A review of substitutions in a minibinder against glycine cleavage system protein H

Target, glycine cleavage system protein H from Propionibacteriaceae: MSRFPDDVSYTRDHLWLRLNDGRQVRVGVTDEWTRSLGIVVHADLPPVGSEILRGDHVGQLVGPTGSEPLVSPLSGVVAAINQSVSEQPDLIRSDPYDAGWIFEVEVPEGFDRSTLALLDAGSYEDLVGPGLPTDE

Starting minibinder, 83 residues: SLDPELDRQYPEVMRQTKRDLARMRASGRYPQLEYVLAIAGRRAVKWYPKYRAGSERAKRVVRSTVKTIEELQAEFDAAVAAQ

The predicted pose of the binder on its target:
Amino acid sequence: MSRFPDDVSYTRDHLWLRLNDGRQVRVGVTDEWTRSLGIVVHADLPPVGSEILRGDHVGQLVGPTGSEPLVSPLSGVVAAINQSVSEQPDLIRSDPYDAGWIFEVEVPEGFDRSTLALLDAGSYEDLVGPGLPTDE
Amino acid sequence: SLDPELDRQYPEVMRQTKRDLARMRASGRYPQLEYVLAIAGRRAVKWYPKYRAGSERAKRVVRSTVKTIEELQAEFDAAVAAQ
């Protein structure tokens, strides 16, 4: 089993997307995304109901080394935010692919995922190369 | 339910947080670390009484926040040692 789950798709900017049968796409960041930030102390998340465009800075994650913008990988309307992440932001680093999901976007009808140039887990692993040591 | 380990940790962690914030402020050399430690400290103060009042959600928040503070304190210690 690879370091990166097979049930999500990835971007070159180190986000993951879980696409379902419906129109809602769950978004989080990979463990590679948080590597330079370190511990996540605070998360500024987009308001539910916000209209967002691919590439928008929709929030930020804050840690001891600074802040990194949260950049939306797709356009739509923010359908949900993870309240657990608002209260326990380091879930983003400690459990990025499950409890650490960040927000969900409702995409327009007829949304075509192929326009996002998403990577599967194997292609993403090729992109990032050897990961950080997991022995802490 | 109450967590005796967390109740032992909390007062020690908060005393050290107060000391570390004062040292960071006096030196002026650690503005980002001061900023995030203050955020975590305020969260701990906000949620600890809710945990003591019986909230299991608050217990998870306080545990996570204490862990965050301890990691930030370790980063501060390392930064001071590197000076």

The site on the target had a largely nonpolar center, formed by I39, V41, H42 and the stretch from V62 to G66, and a more polar flank of E87, Q88, P89, D90 and R93. The binder covered both with its second and third helices. All structures and binding changes described here came from computation, and none was observed in an experiment. Each mutant was made from, and compared with, the best design at that point, called the parent.

1. R57A removed a helix 3 arginine that formed a salt bridge with target E87. The prediction was that this weakened binding, and the parent was kept. A57 made no lasting contact, while binder W47 gained a hydrogen bond to target E87 and binder K67 came close to the like charge of target R93. The new bond probably did not make up for the poorer charge pairing.

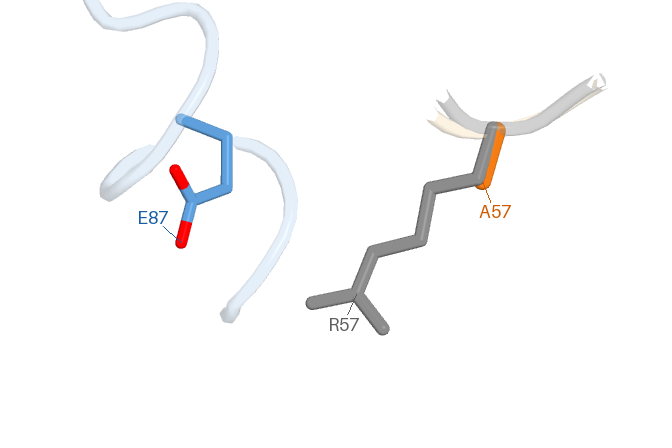
R57A beside target E87, with the old side chain in gray, the new one in orange and the target in blue. In every panel, a dashed line is a polar contact in that particular model; some don't hold up in repeat predictions, and the text doesn't count them.

2. I39Y and R43Q changed helix 2, where I39 lay against target V41 and H42, and R43 hydrogen-bonded to the backbone of target V41 and touched P89. Predicted binding under this pair was severely impaired, and it was dropped. The mutant could not be placed reliably on the target. Tyrosine may have been too bulky, or glutamine too short to reach the backbone.

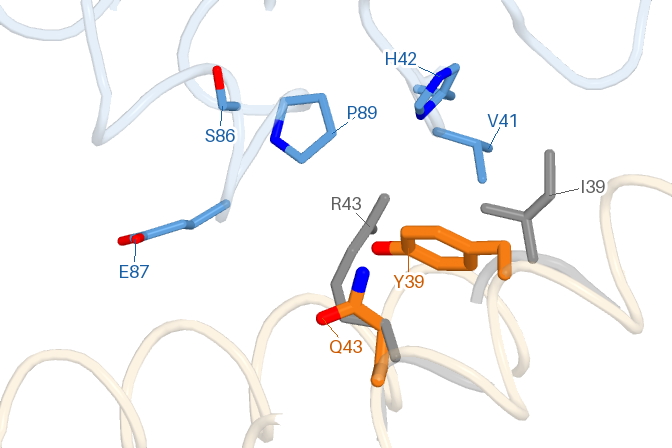
I39Y and R43Q overlaid on the parent's pose, with target V41, H42, S86, E87 and P89.

3. P11V replaced a helix 1 proline that had no stable contact with the target. In this mutant, the modelled interaction was essentially preserved, and the parent stayed. Valine made no contact either, which fitted a position outside the interface.

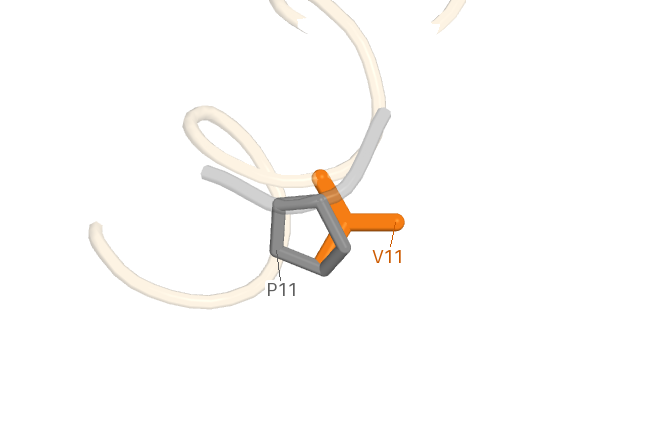
P11V, with no target residue near enough to draw.

4. V36A in helix 2 came with L72M in helix 3. Both original residues rested on target V41 and P64, and V36 also met G63. The pair was predicted to weaken binding greatly and was discarded. A36 and M72 still reached V41 and P64, but position 36 lost G63, binder I39 and T68 lost target V41, and binder E75 lost target P64. Reshaping these central side chains seemed to loosen the packing around them.

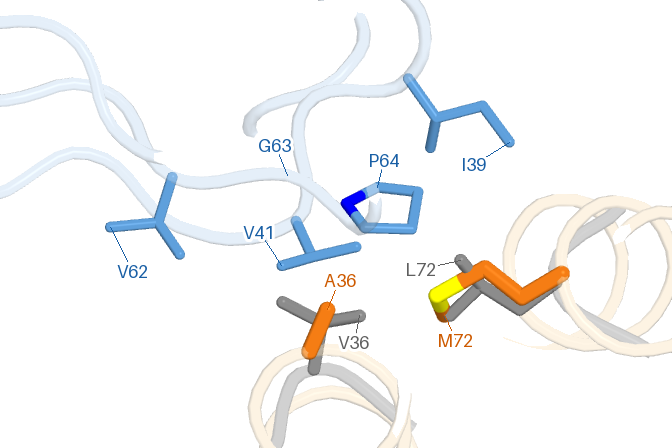
V36A and L72M with target I39, V41, V62, G63 and P64.

5. V36I enlarged the valine over target V41, G63 and P64, and R60S shortened a helix 3 arginine that only grazed target Q88. Computed binding was sharply impaired, so neither was kept. No dependable bound arrangement emerged. One extra carbon may have been too much so near the target backbone, although the loss of the arginine could also have contributed.

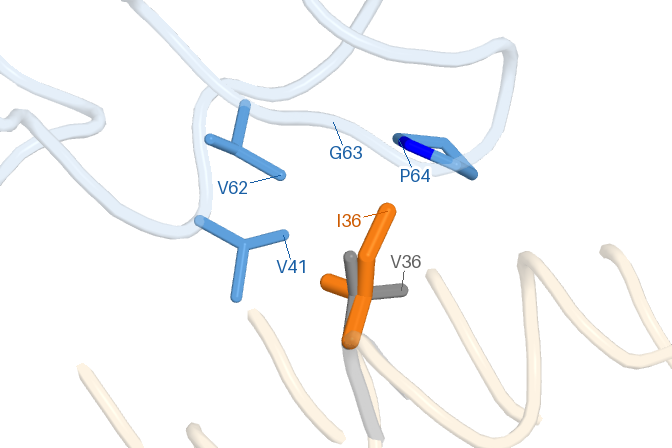
V36I overlaid on the parent's pose, with target V41, V62, G63 and P64.

6. V61A and E71K altered helix 3. V61 lightly brushed target E87 and Q88, while E71 lay on target I39 and formed a salt bridge with R93, close to the like charge of D90. In this mutant, the predicted interaction was much weakened, and the parent stood. Its placement was uncertain. Lysine plausibly turned attraction to target R93 into repulsion, but its effect was not separated from that of V61A.

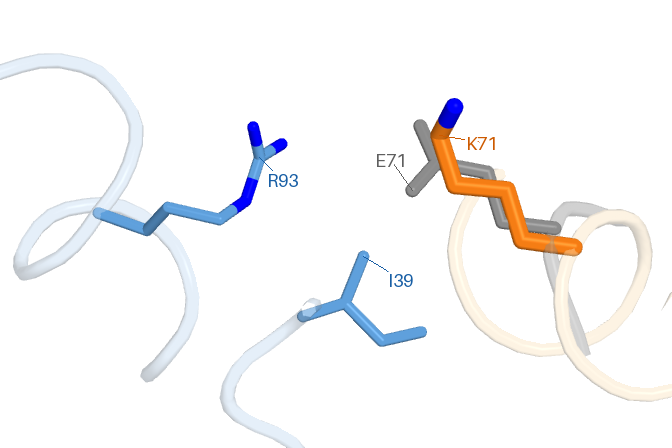
E71K with target I39 and R93.

7. V36M changed only the valine that sat against target V41, G63 and P64. The expected result was far weaker binding, and the substitution was rejected. No convincing complex was found. The likely reason was that a long, flexible methionine did not fit a space suited to a compact, branched side chain.

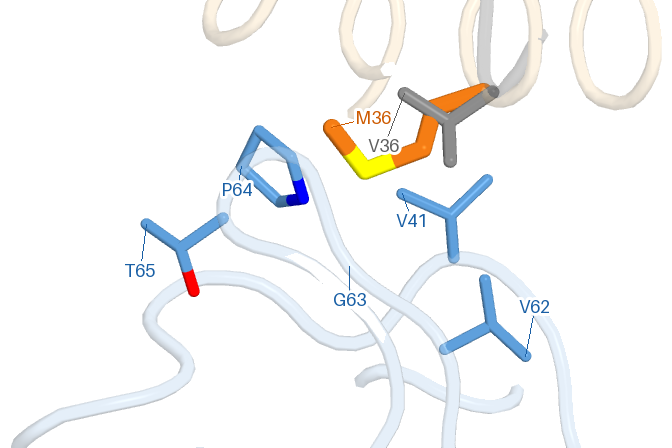
V36M overlaid on the parent's pose, with target V41 and V62 through T65.

8. R42K in helix 2 and E70Q in helix 3 replaced residues with no persistent target contact. Predicted binding under the pair was improved, and this mutant became the parent. Neither K42 nor Q70 engaged the target, so the contacts did not explain the gain. The pair removed a negative charge and may have altered interactions within the binder, but neither substitution could be credited alone.

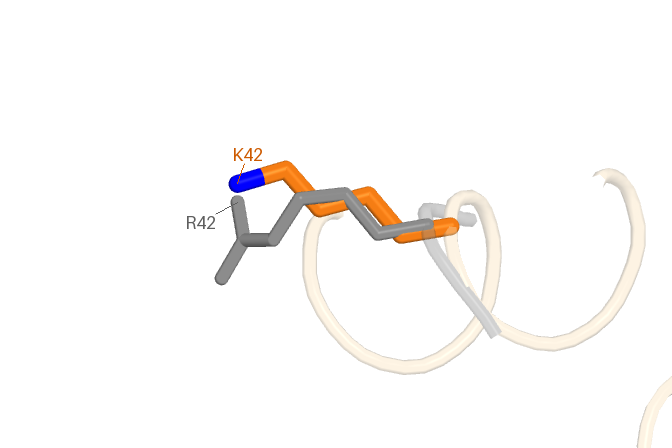
R42K, with no target residue near enough to draw.

9. Q32S and I39Q were made in helix 2 of the new parent. Q32 hydrogen-bonded to the backbone of target G63 and touched P64 and G66, while binder I39 covered target V41 and H42. In this mutant, the computed interaction was greatly weakened, and both were dropped. The new contacts could not be assigned with confidence. Serine may have fallen short of the backbone, and a polar glutamine may have been a poor partner for target V41.

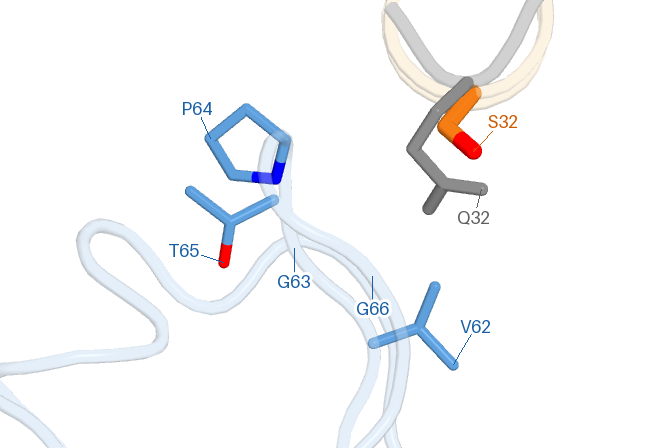
Q32S overlaid on the parent's pose, with target V62 through G66.

10. L72H put histidine in place of the leucine resting on target V41 and P64. It was predicted to weaken binding severely and was not kept. The binder adopted a different pose, in which H72 had no stable target contact. A flat, polar ring probably could not stand in for leucine on this nonpolar patch.

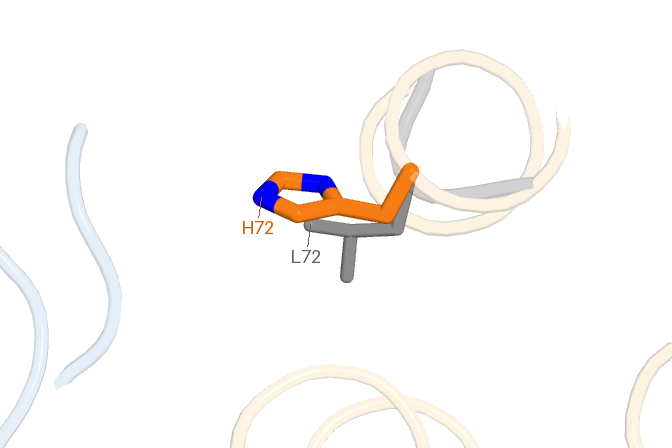
L72H, with the parent overlaid on the mutant's pose and no target residue near enough to draw.

11. L72M, this time alone, changed the same leucine over target V41 and P64. Modelled binding was heavily impaired, and leucine stayed. The mutant had no well-defined position on the target. Since methionine is also nonpolar, the site appeared to need leucine's branched shape. This substitution might therefore have been enough to account for mutant 4, leaving the cost of V36A unknown.

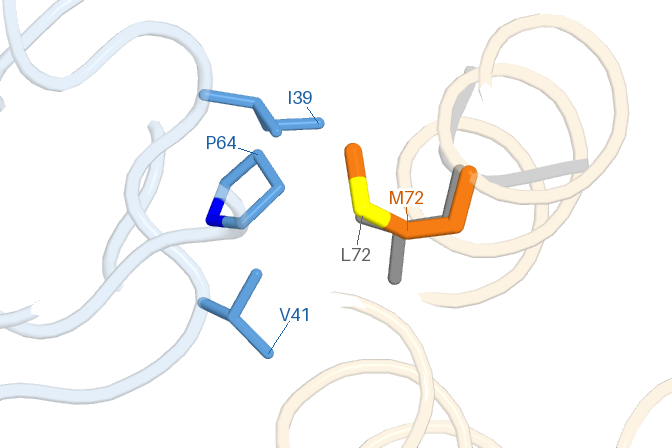
L72M overlaid on the parent's pose, with target I39, V41 and P64.

12. A40L enlarged a helix 2 alanine that just reached target V41, and L72N replaced the leucine on target V41 and P64. In this mutant, the predicted interaction was far weaker, and the parent was retained. No reliable pose resulted. A small, polar asparagine probably gave up the leucine's packing, in line with the other changes at 72, and L40 may have added crowding.

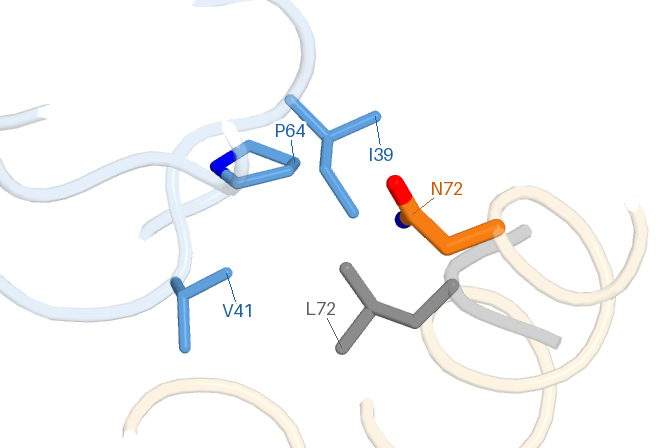
L72N with target I39, V41 and P64.

13. R43Q and R57Q neutralized two binder arginines. The first bonded to the backbone of target V41 and leaned on P89, and the second paired with target E87. The prediction was a large loss of binding, and the pair was set aside. The bound geometry was unresolved. R43Q was shared with mutant 2, which cast suspicion on it, but it was not tested alone, and removing R57 had already carried a cost.

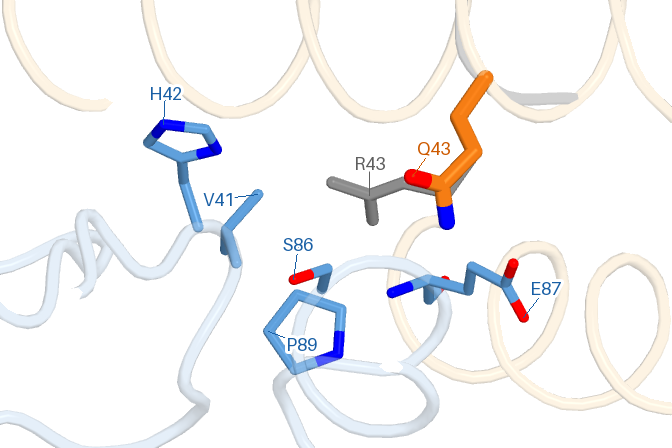
R43Q overlaid on the parent's pose, with target V41, H42, S86, E87 and P89.

14. I39L exchanged the binder isoleucine on target V41 and H42 for its isomer. Predicted binding was roughly preserved, and the parent kept isoleucine. L39 held on to target H42 but no longer met V41. The position seemed to tolerate different branching when size and nonpolar character were conserved.

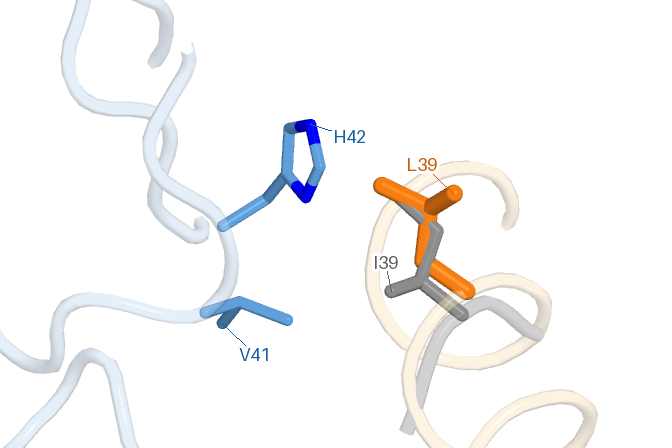
I39L with target V41 and H42.

15. V36Q replaced the valine on target V41, G63 and P64, and S64N replaced a helix 3 serine that touched target Q88. In this mutant, the modelled interaction was drastically weakened, and neither was carried forward. The binder shifted to another pose, with Q36 against target L53 and S75 and N64 making no lasting contact. A longer, polar residue at 36 probably did not fit the original patch, though S64N may have played a part.

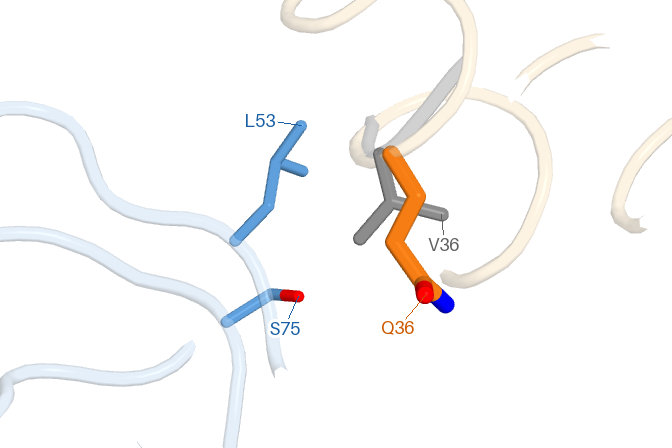
V36Q with target L53 and S75, with the parent overlaid on the mutant's pose.

16. A38G removed the methyl group of a helix 2 alanine that had no regular contact with the target. It was predicted to strengthen binding, and the mutant became the parent. G38 made no contact either, so the interface offered no explanation. Glycine usually destabilizes a helix, and any benefit from letting helix 2 settle differently remained conjecture.

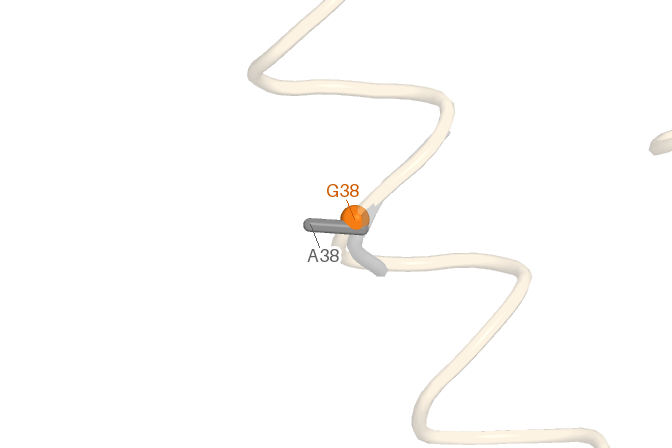
A38G, with no target residue near enough to draw.

The best design was mutant 16, which carried A38G, R42K and E70Q: SLDPELDRQYPEVMRQTKRDLARMRASGRYPQLEYVLGIAGKRAVKWYPKYRAGSERAKRVVRSTVKTIQELQAEFDAAVAAQ

Its predicted binding was far better than that of the starting design, and its interface was modelled with confidence. It kept all the starting contacts, and binder L72 now also reached target I39.

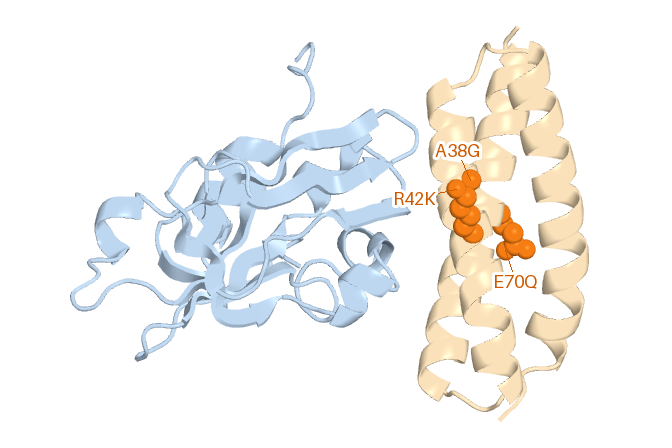
The final complex, with the target in pale blue, the binder in pale orange and the substitutions A38G, R42K and E70Q as orange spheres.

Against this target, the predictions favored closely fitted, branched nonpolar side chains over target V41 and P64: valine at binder position 36 and leucine at 72, with isoleucine or leucine at 39 beside target H42. Around that center, they favored arginine at 57 opposite target E87. They also supported keeping binder Q32 and R43 for hydrogen bonds to the target backbone, and binder E71 opposite target R93, although these three were changed only in double mutants.

The changes to avoid were longer or polar side chains at 36 and 72, even nonpolar methionine, and, less certainly, aromatic or polar residues at 39 and charge reversal at 71. The predicted gains came from positions without steady target contacts, so the results favored holding the interface fixed and varying the residues around it.